Reshaping a minibinder against a cysteine desulfurase

The target is a cysteine desulfurase from Actinomycetes.

Target sequence: MIFTAGGTESDNLAVKGIYWARRGADARRRRIIASAVEHHAVLDAVQWLADHEGAAVTWLPVDQAGTVTPGALRAALAEHDDVALITVMWANNEVGTINPIYELSSIAAEFDVPMHSDAIGAVGQLDVDFALSGLSAISVAAHKFGGPMGVGALLLRREIACVPLLHGGGHERDIRSGTPDTAAIVAMSTALVAAVAERCESAAAMAGLRDSLIDQVLTQIEGATLNGAPGSGRLPGNAHFTFAGCEGDSLLMLLDANGIECSTGSACTAGVARPSHVLIEMGIDPEVARGSLRFTFGHTSVPSDVDRALEALHAAVPRARAAALASAGGGRENSCGDERGSRLLGGCRPHGRRRT

Starting binder sequence: HLSYDVDVDVKVDGNTRTFDMELTATKNGNDVITEAHVIAIRENGIWKIDSDEIEIVDDSGIEYFTKDELEDAAIYFKHFILIIVIVF

Predicted structure:
């Protein structure tokens, strides 16, 4: 296990470090197989290797639920003999879908290819078992299970070679003295123990609130659809919807009224109308995907948060549809609208990986 | 300067896991090596430490460490082991 400054560094270390080691041992190993729906920390690292290091990339398709299927991975591995590594996130942070990691890892092992999983969204919420998984590496971030910002880890099997990330010149750069400070490690381990001890009850409570919201939205809000896997196939705190015929500026007003995601004031307005790469890869029409919202429940969520979200949706969805009819001729005839927030998926997501 | 390295070997046997760990603290090329033998059990879907045996097996570099540095190393390894048992 290698301690890092957070999940983004863990992802970069796994993707770049394993690729460099594999390519360095055999120059034919220039291909990365990656899920098309990864977090940007992984997508950007893979793309950087393609753009600057000449890596070949095979993007695994997802099904309508946003799942990387075993068949898709097997087909990609059967077609290519130049694979350095596979990277597939454990659970999707946007649509909440849980990938079949144990089966995918078993397939990777049949072809003798190391597999990494970004488990940042999974640890503390799901039964993550690195030894049972057969994975070569997993990424973990303490703040996702109630620990501090600025500390994460990469779990890496001893037999898997990994080149450290380069920080330009000098051994006095504190690039991984092998330790974050002792206080960060203690805080991370303490939070992990607490999160795992409460996991079954906490996940069940969040899943209950999630399912209540999903049921009421799908029955009461006309033209609403659920994105991602149903039921236990999704993260316990995740609900994601598309609202047919909605305008982006009206959805921005809905996001501002959404108490569930912003209950702590730290959640971004991630439901911005810009088409998500995840929804596009799931086969959703870009114009339909612009009317999408993500709702997130946490351990502090209460039944009244569901009521607030539903009230906000009842108010905003008809207004978004009325605005769409008014603007049916195209152009900027929406007199209510500054669409600046609605143009950006994850509008609170700053550039740079570390806005902590 | 001061660094840590941990080598982990795991034997999986149903609801029991055995971890054999070699924990190295290094200061300016001087090593203190500790072996940890940890038995974990799964109770109610959660992995917990059932027993541990932790012993310094090479103290050739120990005189180069302060008392506080050795205590910090022990805390580091204790919490490293906890994370590994839960997630590994």
């Amino acid at each position: 296990m290698i301690f890092t400054a957070g999940g983004t560094e863990s992802d970069n270390l796994a993707v770049k470090g394993i690729y460099w080691a594999r390519r360095g041992a055999d120059a034919r190993r220039r291909r990365i197989i990656a899920s098309a729906v990864e977090h940007h920390a992984v997508l950007d690292a893979v793309q950087w290797l393609a753009d600057h290091e000449g890596a070949a990339v095979t993007w695994l398709p997802v099904d309508q639920a946003g799942t990387v299927t075993p068949g898709a991975l097997r087909a990609a591995l059967a077609e290519h003999d130049d694979v350095a590594l596979i990277t597939v996130m454990w659970a999707n942070n946007e649509v909440g879908t849980i990938n079949p990691i144990y089966e995918l890892s078993s397939i990777a092992a049949e072809f003798d290819v190391p597999m990494h999983s970004d488990a940042i969204g999974a640890v503390g919420q799901l039964d993550v078992d690195f030894a049972l998984s057969g994975l070569s590496a997993i990424s973990v971030a303490a703040h996702k299970f109630g620990g501090p910002m600025g500390v994460g880890a990469l779990l890496l099997r001893r037999e898997i070679a990994c080149v450290p990330l380069l920080h330009g010149g000098g051994h006095e750069r504190d690039i991984r003295s092998g330790t974050p400070d002792t206080a960060a490690i203690v805080a991370m381990s303490t939070a992990l123990v607490a999160a795992v001890a409460e996991r079954c009850e906490s996940a069940a409570a969040m899943a209950g609130l999630r399912d209540s919201l999903i049921d009421q939205v799908l029955t009461q809000i006309e033209g609403a659809t659920l994105n991602g896997a149903p039921g236990s196939g999704r993260l316990p705190g995740n609900a994601h919807f598309t609202f047919a015929g909605c305008e982006g500026d009206s959805l921005l007003m809905l996001l501002d009224a959404n108490g569930i995601e912003c209950s702590t004031g730290s959640a971004c307005t991630a439901g911005v109308a810009r088409p998500s790469h995840v929804l596009i890869e799931m086969g959703i029409d870009p114009e339909v995907a612009r009317g999408s919202l993500r709702f997130t429940f946490g351990h502090t969520s209460v039944p009244s948060d569901v009521d607030r979200a539903l009230e906000a949706l009842h108010a905003a969805v008809p207004r978004a549809r009325a605005a769409a009819l008014a603007s049916a001729g195209g152009g900027r005839e929406n007199s209510c609208g500054d669409e600046r927030g609605s143009r950006l998926l994850g509008g609170c997501r700053p550039h740079g990986r570390r806005r902590t | 300067h001061l660094s840590y390295d941990v080598d982990v070997d795991v034997k999986v046997d149903g609801n029991t896991r055995t971890f054999d760990m070699e924990l190295t603290a290094t200061k300016n090329g001087n090593d203190v090596i500790t072996e940890a033998h940890v038995i974990a059990i799964r109770e109610n879907g959660i992995w917990k430490i059932d027993s541990d045996e932790i012993e310094i097996v090479d103290d050739s570099g120990i005189e180069y460490f302060t008392k506080d540095e050795l205590e910090d190393a022990a805390i580091y390894f204790k919490h490293f082991i906890l994370i590994i048992v839960i997630v590994f």

Every structure and binding outcome here is a computer prediction, not a measurement.

What happens with the binder mutation F80N, which replaces a helix phenylalanine resting against the target's M1 and F3? It is predicted to impair binding, so the starting sequence remains the working design. Asparagine still reaches both target residues, which suggests that the cost is chemical: a polar amide is a poor partner for two oily side chains.

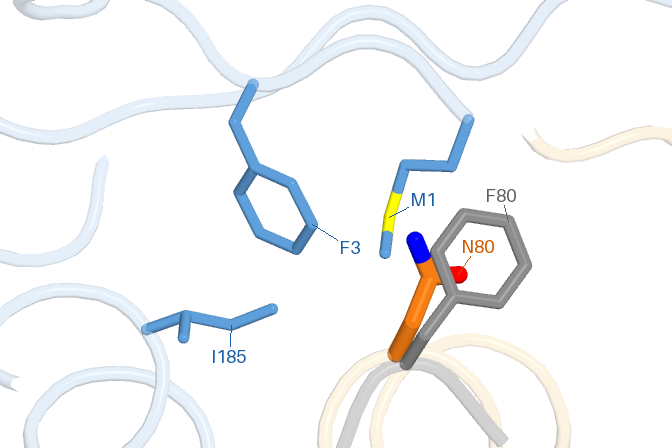
F80N beside target M1, F3 and I185, with the old side chain in gray, the new one in orange and target residues in blue. Only one of the repeated predictions is pictured each time, with dashes for its possible hydrogen bonds; only those that persist from model to model count as bonds in the text.

One turn along the binder helix, I83 sits among the target's M1, F3, S189 and L192. How does I83N fare? Predicted affinity is far lower, and the mutation is dropped. The asparagine keeps the same neighbors, but binder F88 loses its backbone hydrogen bond to target A131. Burying an amide in this largely nonpolar site probably strips it of water with little in return.

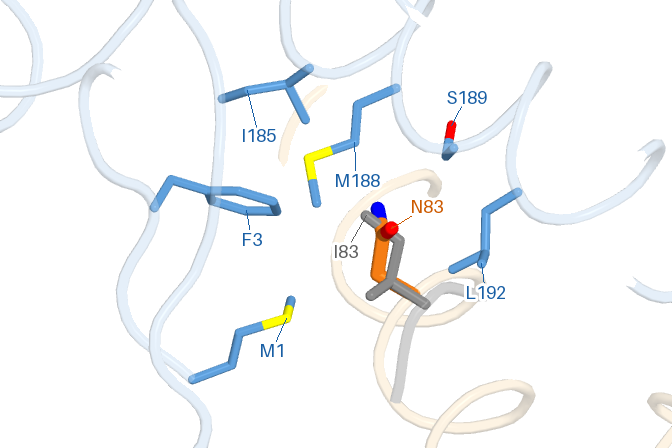
I83N among target M1, F3, M188, S189 and L192.

Next door, binder I84 leans only on target M1. What does trimming it with I84A do? The variant ranks higher and becomes the working design. Alanine hardly reaches M1, but binder F88 now lies against that methionine, and binder D72 gains a hydrogen bond to target T182. Some contacts go, including binder V87 with target L192 and binder F88 with target F130. The smaller side chain may let the helix settle more comfortably overall.

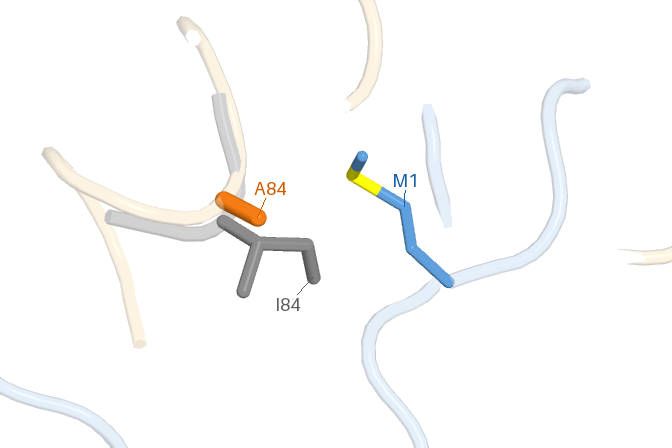
I84A next to target M1.

Binder I86, near the end of the helix, now touches the target's L192 and V193. What is the effect of I86H? Predicted binding is about the same, and the working design keeps isoleucine. Histidine lies against target L192 and V196, so this position seems to accommodate a modest ring with some polarity.

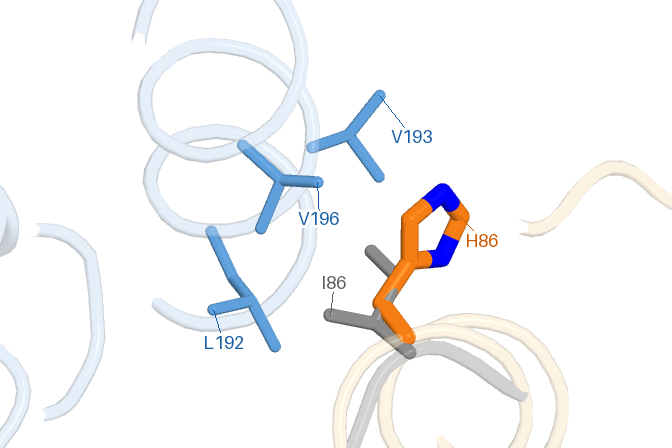
I86H with target L192, V193 and V196.

Return to binder I83, now surrounded by the target's M1, F3, M188, S189 and L192. What if it becomes aromatic, through I83Y? The predicted effect is strongly negative, and isoleucine stays. The tyrosine cannot be placed reliably, so its contacts are unknown. A plausible reading is that the site has too little room for a long, rigid ring tipped with a hydroxyl.

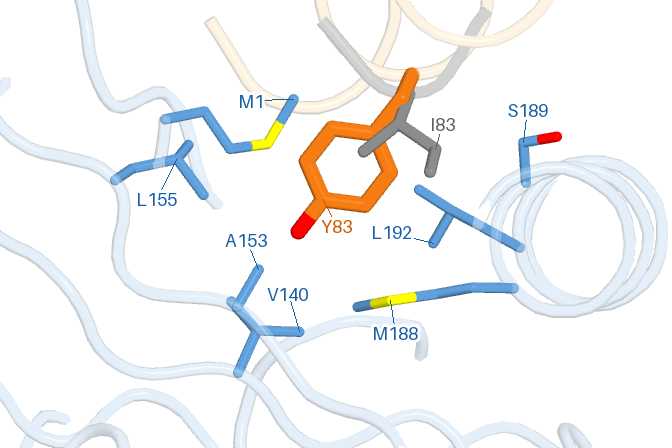
I83Y with target residues including M1, L155, M188, S189 and L192.

On the binder's first strand, D9 only grazes target R158. What comes of swapping its charge for a hydrocarbon, with D9L? The ranking hardly moves, and the step is not kept. Leucine finds no lasting partner on the target, and the aspartate was probably contributing little in this arrangement.

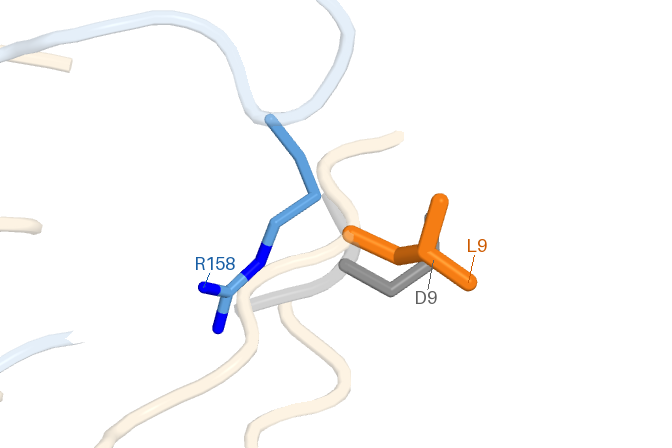
D9L near target R158.

How about L2V+R17I+F88V? Binder L2 skims the target loop from G178 to P180, binder R17 forms a salt bridge with target D129, and the binder's terminal F88 rests on target M1 and L155. Together these mutations rank far lower and are set aside. V2 just brushes target T179, I17 has no stable contact, and V88 meets target A131 through packing and a backbone hydrogen bond. Binder W47 gains a hydrogen bond to target D129, while binder D72 lets go of target T182. The missing salt bridge is a reasonable suspect, but this step cannot separate the three mutations.

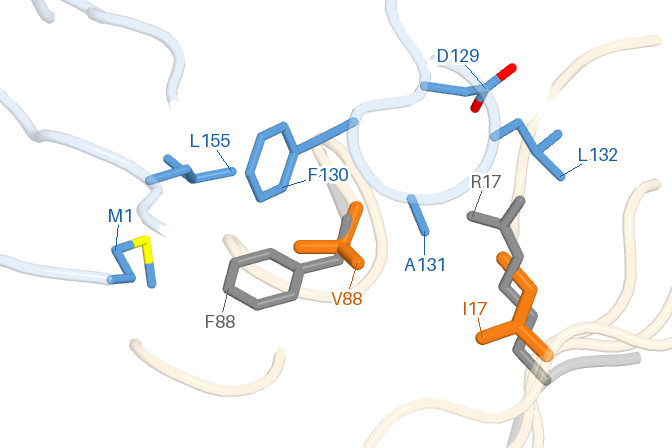
F88V and R17I with target residues including M1, D129, A131 and L155.

In the binder helix, H79 touches target V186 and hydrogen bonds to target S189, I86 meets target L192 and V193, and V87 contacts target L155 while its backbone pairs with that of target F130. Where does H79F+I86V+V87L land? Predicted affinity is essentially unchanged, so the working design stands. F79 keeps the same neighbors, with a backbone hydrogen bond to S189. V86 touches target L192 and V196, and L87 adds target V123 and L192 while holding the backbone pairing. These positions appear to accept other nonpolar shapes, though gains and losses could be cancelling.

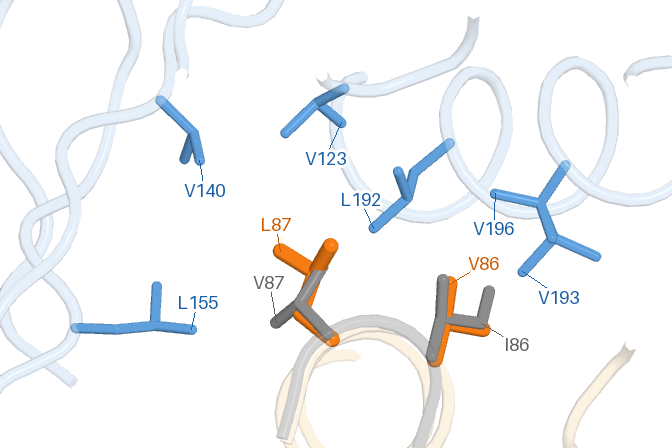
V87L and I86V with target V123, L155, L192, V193 and V196.

What should we expect from D72E+F80A+F88M? Binder D72 hydrogen bonds to target T182, F80 covers target M1 and F3, and F88 touches target M1 and L155. The predicted effect is neutral, and none of the three is carried forward. E72 touches T182 without the hydrogen bond, A80 retains only F3, and M88 lies against target F130 and L155 with a backbone bond to target A131. Binder V6 gains a backbone hydrogen bond to target M1, while binder Y4 and Y76 lose target P180. A level total may hide opposing effects.

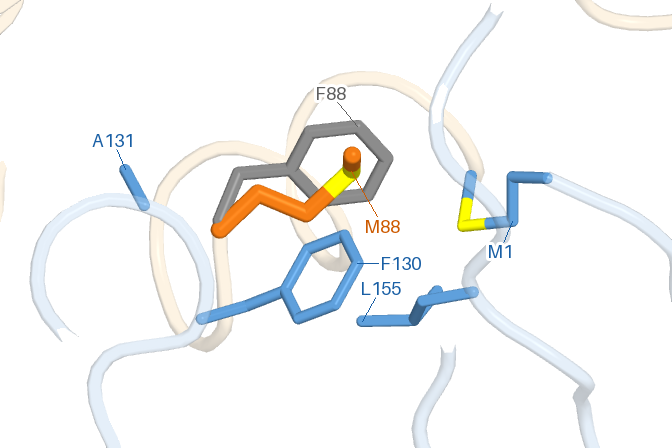
F88M with target M1, F130, A131 and L155.

Suppose binder F88, still against target M1 and L155, takes on a charge. What does F88R do? It is predicted to impair binding, so phenylalanine remains. Arginine leaves those two residues for target F130 and makes a backbone hydrogen bond to target A131. That bond apparently does not repay the cost of bringing a charged group to a nonpolar patch.

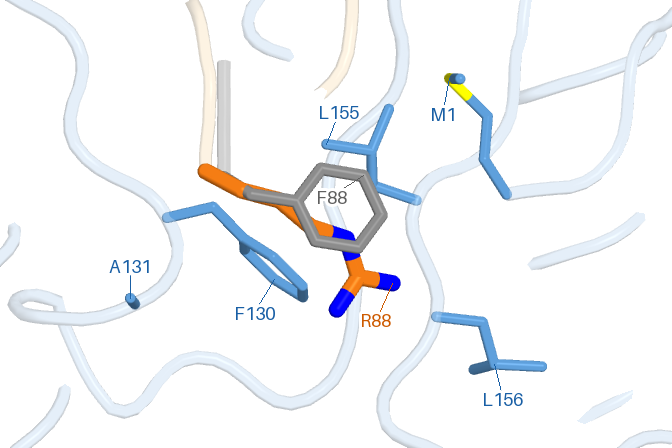
F88R with target M1, F130, A131, L155 and L156.

Binder strand residues R17 and R42 form salt bridges with target D129 and D127 respectively, while L82 on the binder helix scarcely reaches target S189. How does R17K+R42K+L82I compare? Predicted affinity is higher, and all three mutations enter the working design. Both lysines preserve their salt bridges, and I82 now sits against S189. The benefit could come from closer helix packing, from the fit of the lysines, or from both.

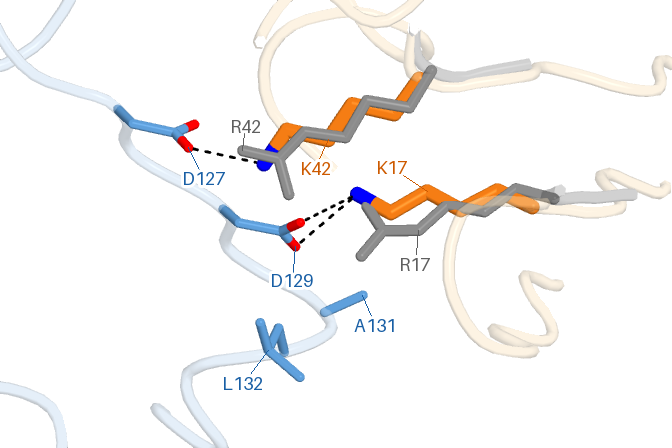
R17K and R42K with target D127, D129, A131 and L132.

Binder S3 has no regular target partner, K17 pairs with target D129, and D72 hydrogen bonds to target T182. What follows from S3E+K17S+D72L? The combination is predicted to impair binding severely and is discarded. E3 reaches target H171 and hydrogen bonds to the backbone of target G170. However, S17 loses the salt bridge, L72 only grazes T182, and binder I82 slips off target S189. The lost polar interactions probably outweigh the new one, though no single mutation can be blamed.

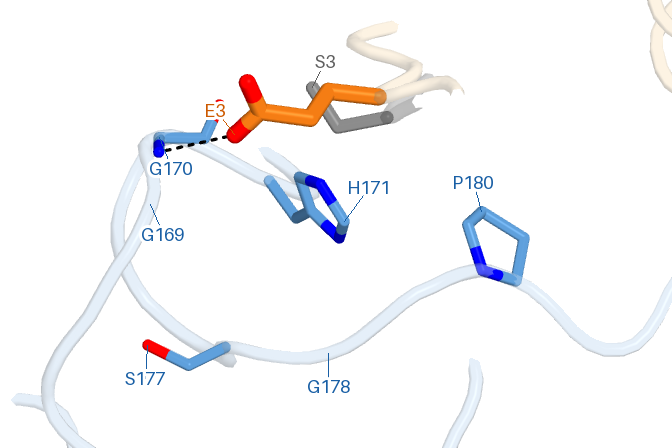
S3E with target residues including G169, G170 and H171.

Binder F80 still lies on target M1 and F3. What does F80A do by itself in the present working design? The predicted effect is positive, and the mutation is kept. Alanine holds on to F3, while binder I83 and F88 also give up contact with M1. That target methionine now makes a backbone hydrogen bond with binder V6, and binder D9 forms a salt bridge with target R158. Removing the ring may let the binder's first strand approach, without introducing the polar group that asparagine brought.

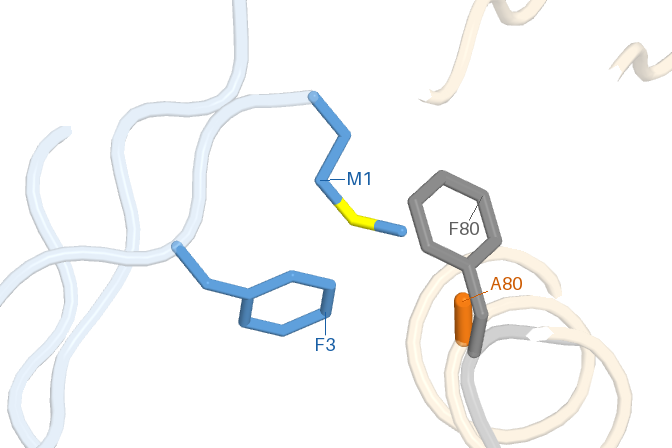
F80A beside target M1 and F3.

And K17N+G45D+A84N? Binder K17 bridges to target D129, the loop residue G45 lightly touches target D127 and R199, and A84 just reaches target M1. This variant ranks far lower, leaving the working design as it is. N17 merely brushes target A131, D45 makes a backbone hydrogen bond to R199, and N84 skims target M1 and L155. Target D129 loses both its salt bridge and a hydrogen bond from binder W47. That again points toward position 17, although replacing a flexible glycine or adding an amide near nonpolar residues may also cost something.

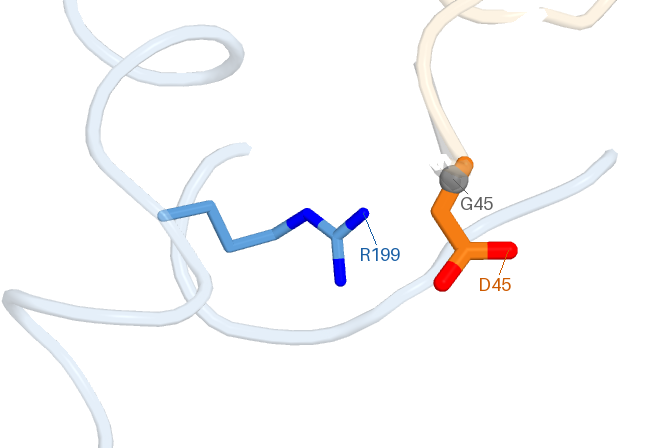
G45D next to target R199.

Binder I86 now spans the target's L192, V193 and V196. What does a much larger side chain bring, in I86W? Predicted affinity is lower, and the step is not adopted. Tryptophan touches the same three residues. Binder V6, I83 and F88 pick up packing with target M1, but binder V87 loses target V123. Since histidine was tolerated here, as was valine in combination, the bulk of tryptophan may be nudging the end of the helix out of place.

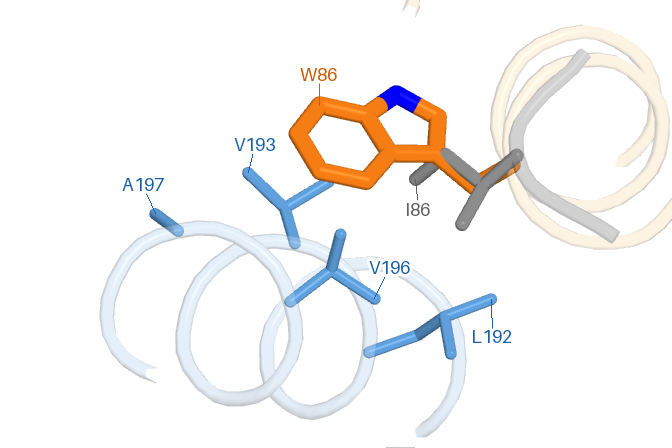
I86W with target L192, V193, V196 and A197.

The best design overall carries R17K+R42K+F80A+L82I+I84A. It ranks far higher than the start, and its interface is predicted with confidence.

Its sequence: HLSYDVDVDVKVDGNTKTFDMELTATKNGNDVITEAHVIAIKENGIWKIDSDEIEIVDDSGIEYFTKDELEDAAIYFKHAIIIAVIVF

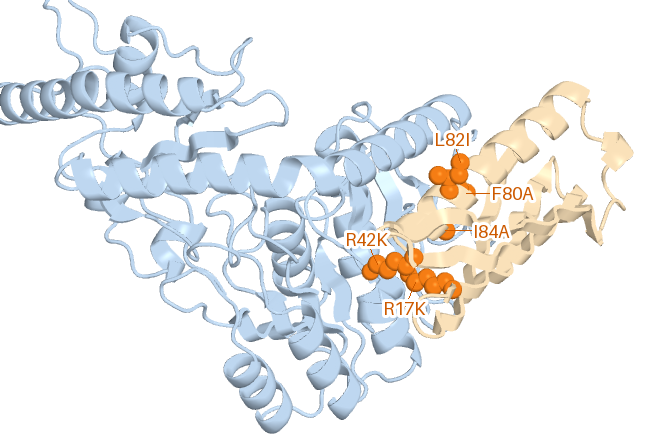
The whole final complex, with the target in pale blue, the binder in pale orange and side chains that differ from the start as orange spheres.

So what does this target want from a binder? The predictions favor a helix with a mostly nonpolar face, centered on an isoleucine at 83 that fits among target F3, M188, S189 and L192. Binder Y76, H79 and I82 extend that face, and D72 hydrogen bonds to target T182. Medium-sized side chains suit 86 and 87 beside target L192, phenylalanine suits 88, and the backbone of 87 and 88 pairs with target F130 and A131. At 80 and 84, near the target's first residues, small alanines are preferred to the bulkier originals.

Around this core, the predictions favor complementary charges: lysines at binder 17 and 42 facing target D129 and D127. Aspartates at 7 and 9 face target R158, though D9 was dispensable before its salt bridge formed. Every variant lacking the positive charge at 17 ranks far lower, always with other mutations present, so keeping it is prudent. The changes to avoid are asparagine at 80 or 83, tyrosine at 83, tryptophan at 86 and arginine at 88.